Scientist: Which surface of the target, a DUF4157 domain-containing protein, does this 68-residue minibinder cover?

The target sequence: MSLEALLPILLPKAIAWGEEKAKDVIARGRELLPAELLIARRVGVQYPERIRLLLTKQIPFPEDPQLAEVARRLGLFFTEMNGLTLGYAIIVRQGCLSSRLLSHECRHVYQYEQAGGIANFLKEYLQSVVQFGYYNSPFEQDARAHEIEWIGP

The starting binder: MKRYSAAERRRLERAAREVYPEMPGFERLVREGRATPRQRRASEELAAAYLKTGDADFFQRLYERARR

Modelled complex:
Amino acid sequence: MSLEALLPILLPKAIAWGEEKAKDVIARGRELLPAELLIARRVGVQYPERIRLLLTKQIPFPEDPQLAEVARRLGLFFTEMNGLTLGYAIIVRQGCLSSRLLSHECRHVYQYEQAGGIANFLKEYLQSVVQFGYYNSPFEQDARAHEIEWIGP
Amino acid sequence: MKRYSAAERRRLERAAREVYPEMPGFERLVREGRATPRQRRASEELAAAYLKTGDADFFQRLYERARR
């Protein structure tokens, strides 16, 4: 079955998983440090105080076999990714936090805000990855374009 | 953090102890004008150093230590 045909079938499961993980991170994560709030504002986040950041040894991966298979077919992100954003929840692989990664993930928070939440954004995002691939998704291009690597010495 | 002397590192560690234990909620204290002058200076020093170096891992470690 094509990814285009699978997406409407699996989207409710993807949304439920995303909302569950976001809730967990919001309960367990830390708020952004003062400098990190400035980074989030610079990339356009309207409510940076709502962001919670969780450092983990492993980025969470869907346990549902169908979600897992689609994630693999899309070339995502679960085996090589250092950050994952779900609404206001940011998850970062322990040891990988950087201004570049944080600004990238905060730009995804902005995208969630513009879409009006997890359900709306995941629909748009996953459609874009099916159509263009991960690297060429307009949302990933936008996040990369807003990365902040350094302020300088 | 190879850009900081031992004295600078100690200042950042002291600043971290003024700010990070108040989290969550420190941003609200500042916004409401309820942060002390010492807390405001510490927060500004931490933010300036963070933004100057981009060394988020160092500041994550400061955060963890200050909350022990």

Colleague: It covers a hydrophobic patch around target Leu33, Ala35 and Ile39, bordered by charged Arg30, Glu31 and Glu36, and reaches the loops holding Leu97 and Ile151. All structures and binding effects here come from computation rather than measurement.

Scientist: Is the interaction likely to be reinforced by the binder change Tyr63Ile?

Colleague: No, likely badly undermined. Tyr63, in helix 4, rests against target Arg30 and Leu33, and the variant has no reliable predicted placement. A shorter, branched side chain may not span that surface.

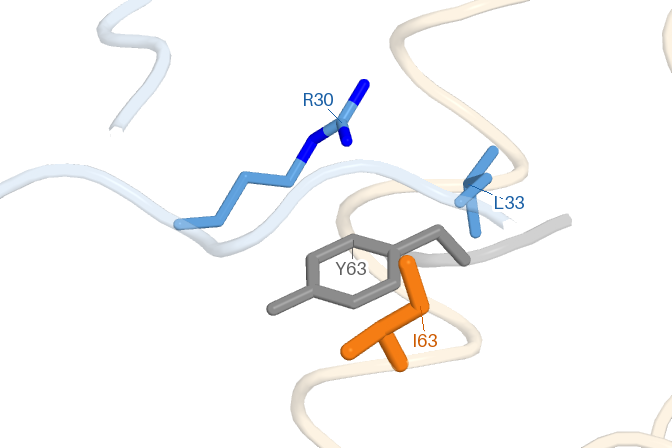
Tyr63Ile beside target Arg30 and Leu33, with the old side chain gray, the new one orange and target residues blue. Here and below, any dashes link polar atoms that lie close in one sampled model; the text goes by what most predictions agree on, which may be fewer bonds.

Scientist: What's the likely effect of Met23Glu/Phe26Ser?

Colleague: Likely a large loss in binding. Loop residue Met23 lies against target Glu31 and Leu33, while Phe26 in helix 2 grazes Glu31. No convincing complex emerges. Repulsion between the glutamates might contribute, but neither change is isolated.

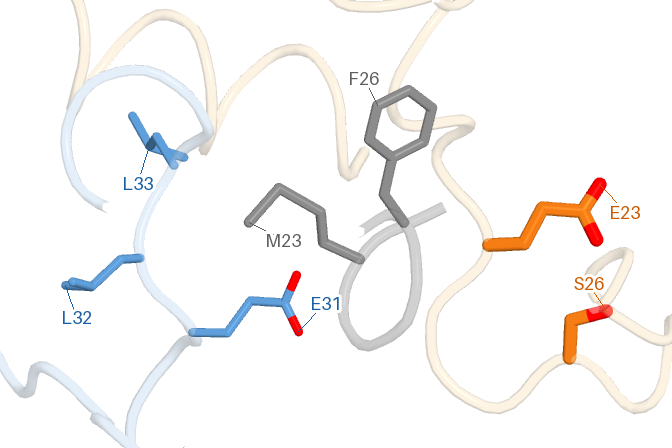
Met23Glu/Phe26Ser overlaid on the earlier pose, near target Glu31 and Leu33.

Scientist: Your verdict on Pro24Lys/Tyr50Arg: a help, a hindrance, or neither?

Colleague: A major predicted hindrance, leaving the binder's position uncertain. Its loop residue Pro24 only brushes target Glu31, but Tyr50 in helix 3 contacts target Leu33, Ala35 and Glu36, hydrogen-bonding to the last. Losing that ring is a plausible cause.

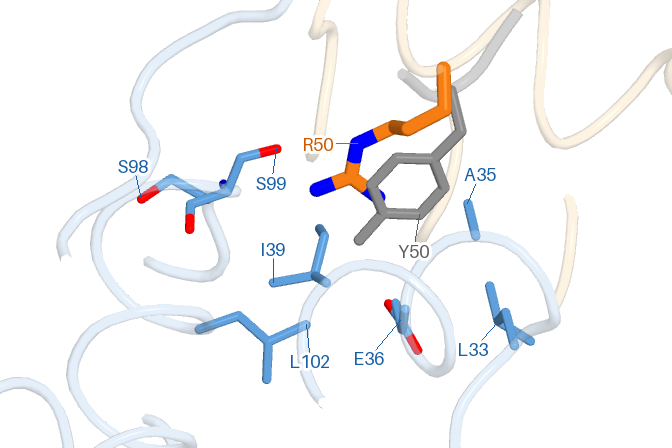
Tyr50Arg overlaid on the earlier pose, near target Leu33, Ala35 and Glu36.

Scientist: Is Leu51Trp/Glu64Phe likely to reinforce the interaction?

Colleague: No, it likely undermines it. Leu51, in helix 3, nestles among target Ala35, Ile39 and Ile151. Tryptophan reaches further, to target Leu102 and Trp150, but the binder shifts and its Gln60 leaves target Leu55. Phe64, in helix 4, merely skims target Arg30. Broader contact need not mean a better fit.

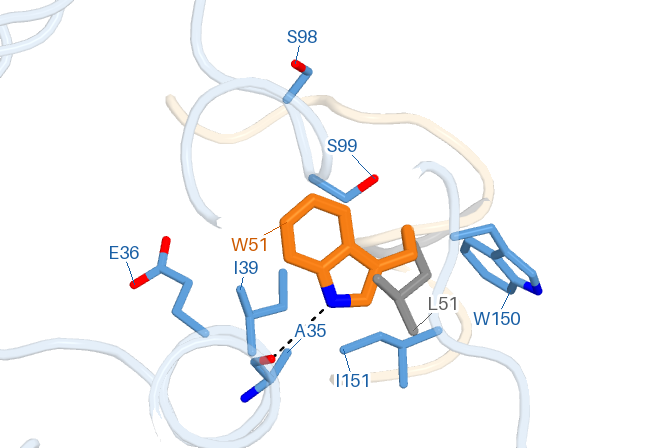
Leu51Trp near target Ala35, Ile39 and Trp150, with the old binder overlaid on the new pose.

Scientist: What should I expect from Met23Gln?

Colleague: Likely a large loss in binding, with no dependable docking. In this design, polar glutamine may be a poor substitute for methionine against target Leu33.

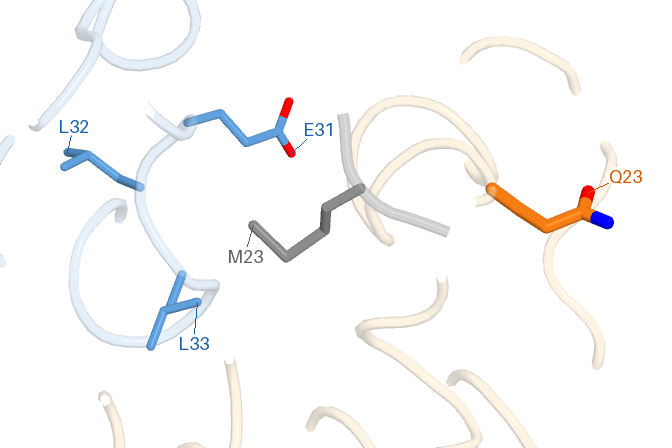
Met23Gln overlaid on the earlier pose, near target Glu31 and Leu33.

Scientist: Does Ala47Met/Gly54Asn/Gln60Leu help, hinder, or neither?

Colleague: It is predicted to hinder. Met47 in helix 3 extends beyond target Ala35 to Leu38, Ile39 and Arg42, and loop residue Asn54 hydrogen-bonds to target Ser99. However, Leu60 in helix 4 gives up glutamine's hydrogen bond to target Arg30. The binder also moves, taking its Tyr20 and Met23 off target Leu33.

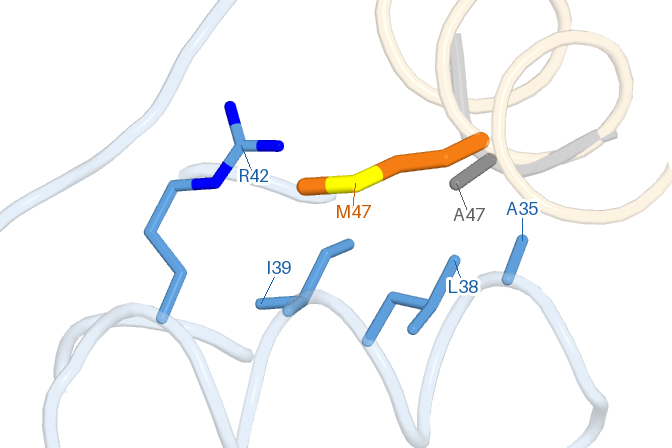
Ala47Met near target Ala35, Leu38, Ile39 and Arg42, with the old binder overlaid on the new pose.

Scientist: Is binding likely to be reinforced by Tyr50Trp/Ala56Arg/Tyr63Phe?

Colleague: No, likely severely undermined, with no trustworthy placement. Tryptophan lacks the hydroxyl Tyr50 can offer target Glu36, and Phe63 drops one near target Arg30. Arginine may crowd target Leu97 and Ser98, where Ala56 of helix 4 fits. Any of these could matter.

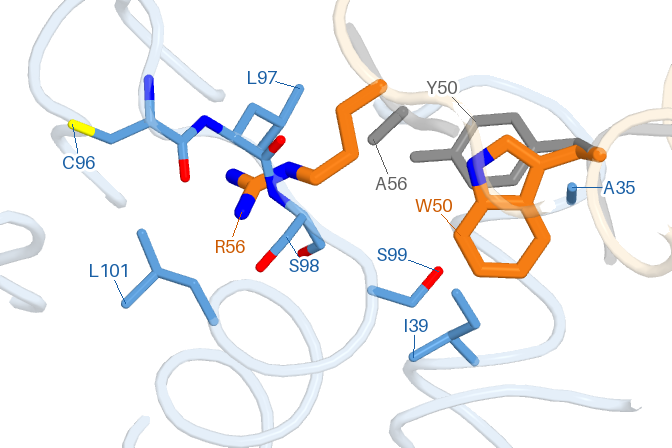
Tyr50Trp/Ala56Arg overlaid on the earlier pose, near target Ala35, Leu97 and Ser98.

Scientist: What's the likely effect of Ala48Glu?

Colleague: Likely no real change. Neither side chain at this helix 3 position steadily touches the target, although binder Tyr50 loses contact with target Leu33. The starting binder remains the best design so far.

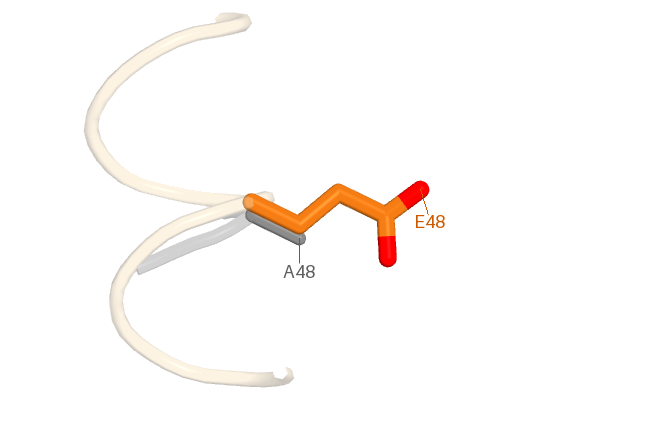
Ala48Glu, with no target residue close enough to draw.

Scientist: And Asp57Glu: a help, a hindrance, or neither?

Colleague: A predicted help. Asp57, in helix 4, hardly reaches target Gly95 and Leu97. Glutamate hydrogen-bonds to both backbones and leans on Gly95, presumably because its extra methylene supplies the reach. This variant becomes the best design so far.

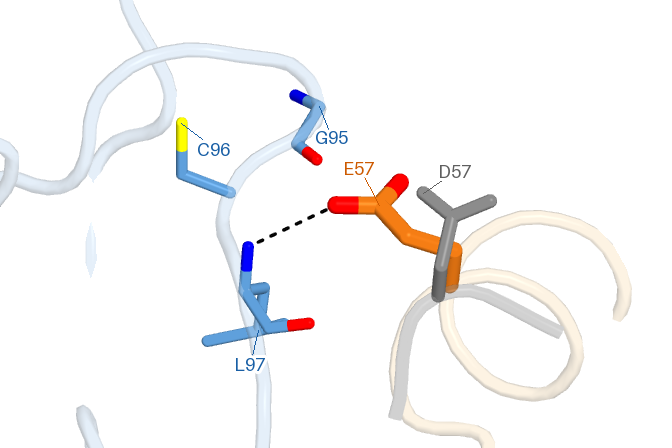
Asp57Glu beside target Gly95, Cys96 and Leu97.

Scientist: Is that design's interaction likely to be reinforced by Met23Gln?

Colleague: No, likely greatly undermined. Glutamine keeps methionine's contact with target Glu31 but not Leu33, and binder Glu57 loses a hydrogen bond to target Leu97. A new salt bridge from binder Arg31 to target Glu49 apparently cannot compensate.

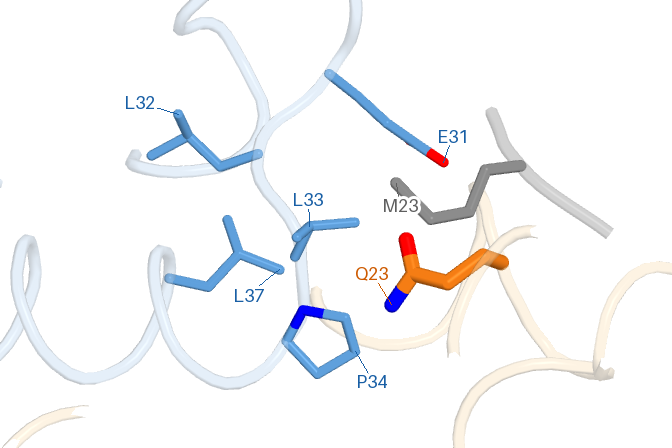
Met23Gln beside target Glu31, Leu33 and Pro34.

Scientist: What is Tyr4Leu/Lys52Glu likely to do?

Colleague: Likely improve binding, so both changes carry forward. Loop position 4 has no lasting target contact, and position 52 in helix 3 only brushes the target around Trp150, before and after. Elsewhere, binder Met1 settles against Trp150, and binder Leu51 gains a backbone hydrogen bond with target Ile151. The benefit looks indirect and cannot be assigned to either change.

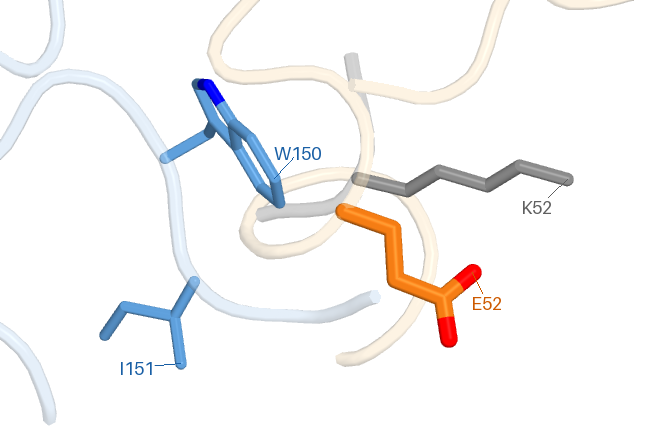
Lys52Glu beside target Trp150 and Ile151.

Scientist: What's your verdict on Glu22Leu/Met23Gln/Pro37Glu?

Colleague: A predicted help, giving a new best design so far. Positions 22 and 37, in helices 1 and 3, make no steady target contact, and Gln23 only grazes target Leu33 and Pro34. Binder Glu52 and Gly54 gain backbone hydrogen bonds with target Ile151 and Ser99 respectively, and Leu51 reaches target Leu38, though binder Glu57 loses some contacts. The contacts don't explain why Gln23 is tolerated in this combination.

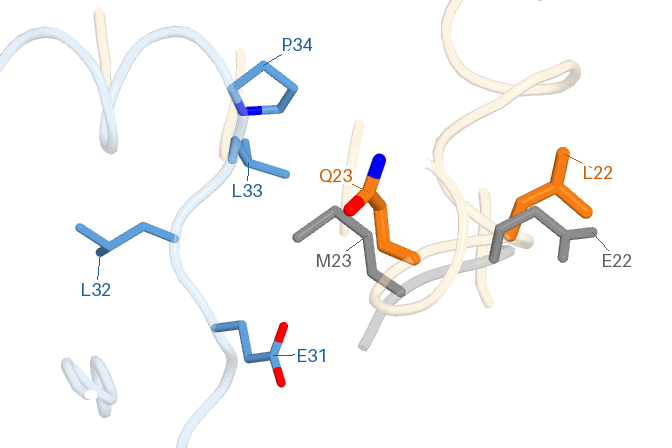
Glu22Leu/Met23Gln near target Glu31, Leu33 and Pro34.

Scientist: Is Glu27Asp/Gln60Arg likely to reinforce binding?

Colleague: No, it likely undermines it sharply, leaving no credible complex. Glu27, in helix 2, only skims target Pro34 and Leu37, whereas Gln60 hydrogen-bonds to target Arg30 and touches Leu55 and Leu97. An arginine facing Arg30 could be repelled, though that change isn't isolated.

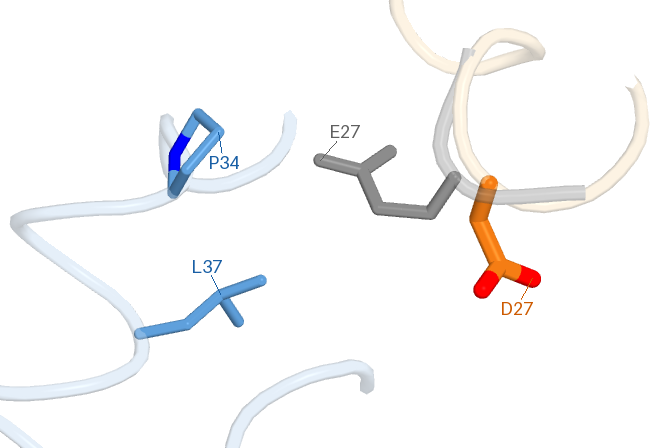
Glu27Asp overlaid on the earlier pose, near target Pro34 and Leu37.

Scientist: What's the likely effect of Ala56Lys?

Colleague: Likely a large loss in binding, with no settled placement. Alanine tucks against target Leu97 and Ser98, where a long, charged side chain probably lacks room.

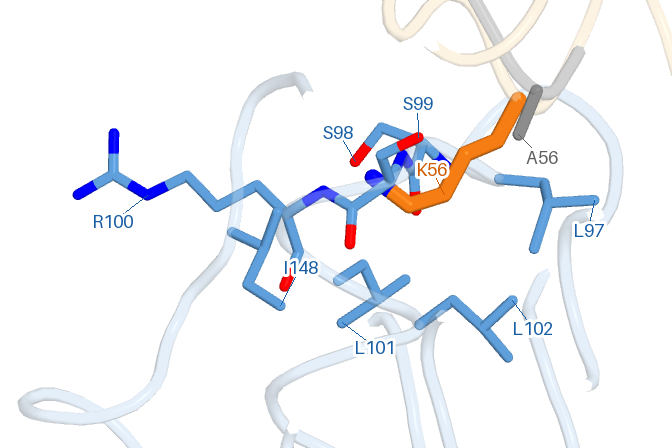
Ala56Lys overlaid on the earlier pose, near target Leu97, Ser98 and Arg100.

Scientist: Is Ala47Val/Tyr50Gln/Thr53Leu a help, a hindrance, or neither?

Colleague: A severe predicted hindrance, with docking unresolved. All three sit in helix 3: Ala47 meets target Ala35, Tyr50 engages target Ala35 and Glu36, and Thr53 brushes target Glu149 and Trp150. Losing the tyrosine is again a suspect.

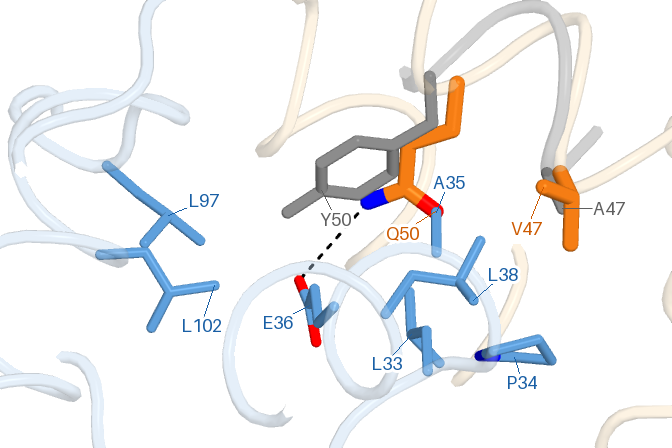
Ala47Val/Tyr50Gln near target Ala35, Glu36 and Leu38.

Scientist: Is the interaction likely to be reinforced by Leu29Lys/Glu57Leu/Arg65Lys?

Colleague: No, likely undermined. Positions 29 and 65, in helices 2 and 4, stay off the interface. Leu57 touches target Gly95 and Leu97 without glutamate's hydrogen bonds, and binder Leu51 loses contacts too. That target loop may prefer a polar partner.

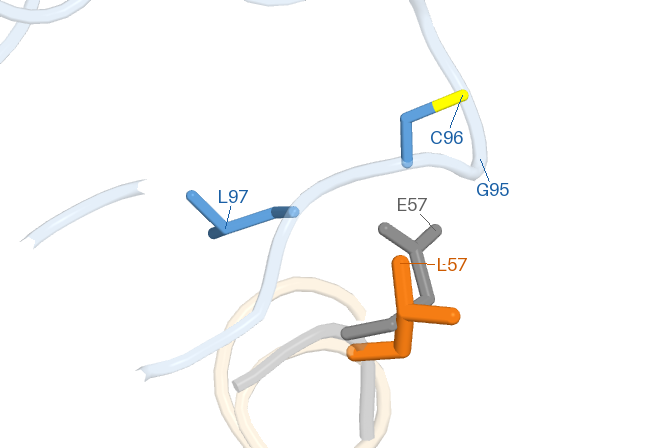
Glu57Leu beside target Gly95, Cys96 and Leu97.

Scientist: What should I expect from Leu51Phe?

Colleague: Likely a large loss in binding. Like leucine, the ring touches target Ala35, Leu38, Ile39 and Ile151, but the binder's backbone hydrogen bonds to target Ile151 and Ser99 disappear. Its bulk may hold the backbones apart.

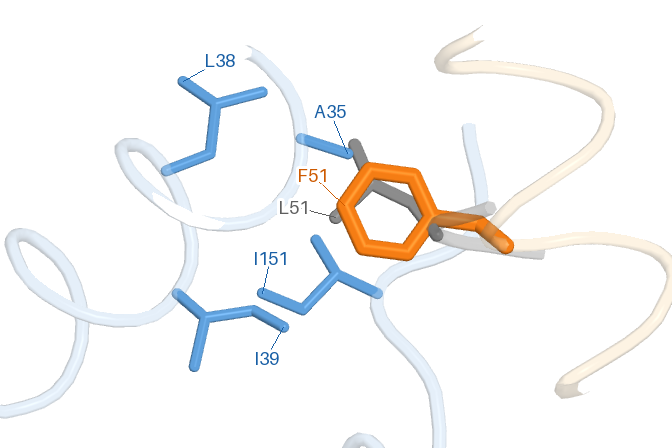
Leu51Phe among target Ala35, Leu38, Ile39 and Ile151.

Scientist: Your verdict on Pro24Ala/Leu51Phe/Glu57Asn?

Colleague: A major predicted hindrance. Ala24 only grazes target Glu31, where proline rests, Phe51 moves toward target Ser99 and Trp150, and Asn57 loses glutamate's hold on the target. The binder shifts, again losing backbone hydrogen bonds to target Ile151 and Ser99.

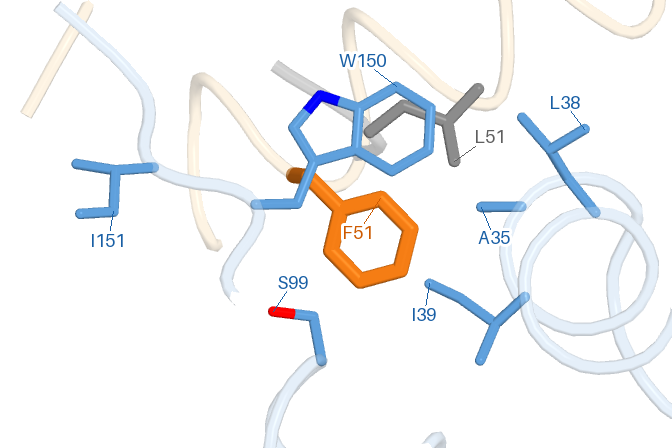
Leu51Phe near target Ala35, Ile39, Ser99 and Trp150.

Scientist: Which design is best overall?

Colleague: The one carrying Tyr4Leu/Glu22Leu/Met23Gln/Pro37Glu/Lys52Glu/Asp57Glu. It is predicted to bind far better than the start, with a confidently modelled interface.

Its sequence: MKRLSAAERRRLERAAREVYPLQPGFERLVREGRATERQRRASEELAAAYLETGDAEFFQRLYERARR

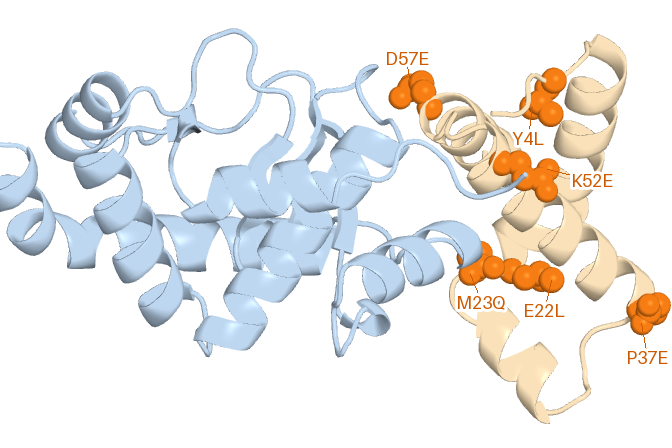
The final complex, with the target pale blue, the binder pale orange and side chains differing from the start as orange spheres.

Scientist: So what does this target want from a binder?

Colleague: The predictions favor leucine at binder position 51, among target Ala35, Leu38, Ile39 and Ile151; a small residue at 56, against target Leu97 and Ser98; and glutamate at 57, reaching that loop's backbone. They favor keeping Tyr63 over target Arg30 and Leu33, and probably Tyr50 and Gln60 as hydrogen-bond partners for target Glu36 and Arg30, although neither is changed alone. The better models also bring the binder's backbone at 51, 52 and 54 close enough to hydrogen-bond with target Ile151 and Ser99.

They disfavor aromatic bulk at binder position 51, long positive side chains at 56, and Met23Gln on its own. This surface seems to reward a close fit that preserves backbone hydrogen bonds more than it rewards larger side chains.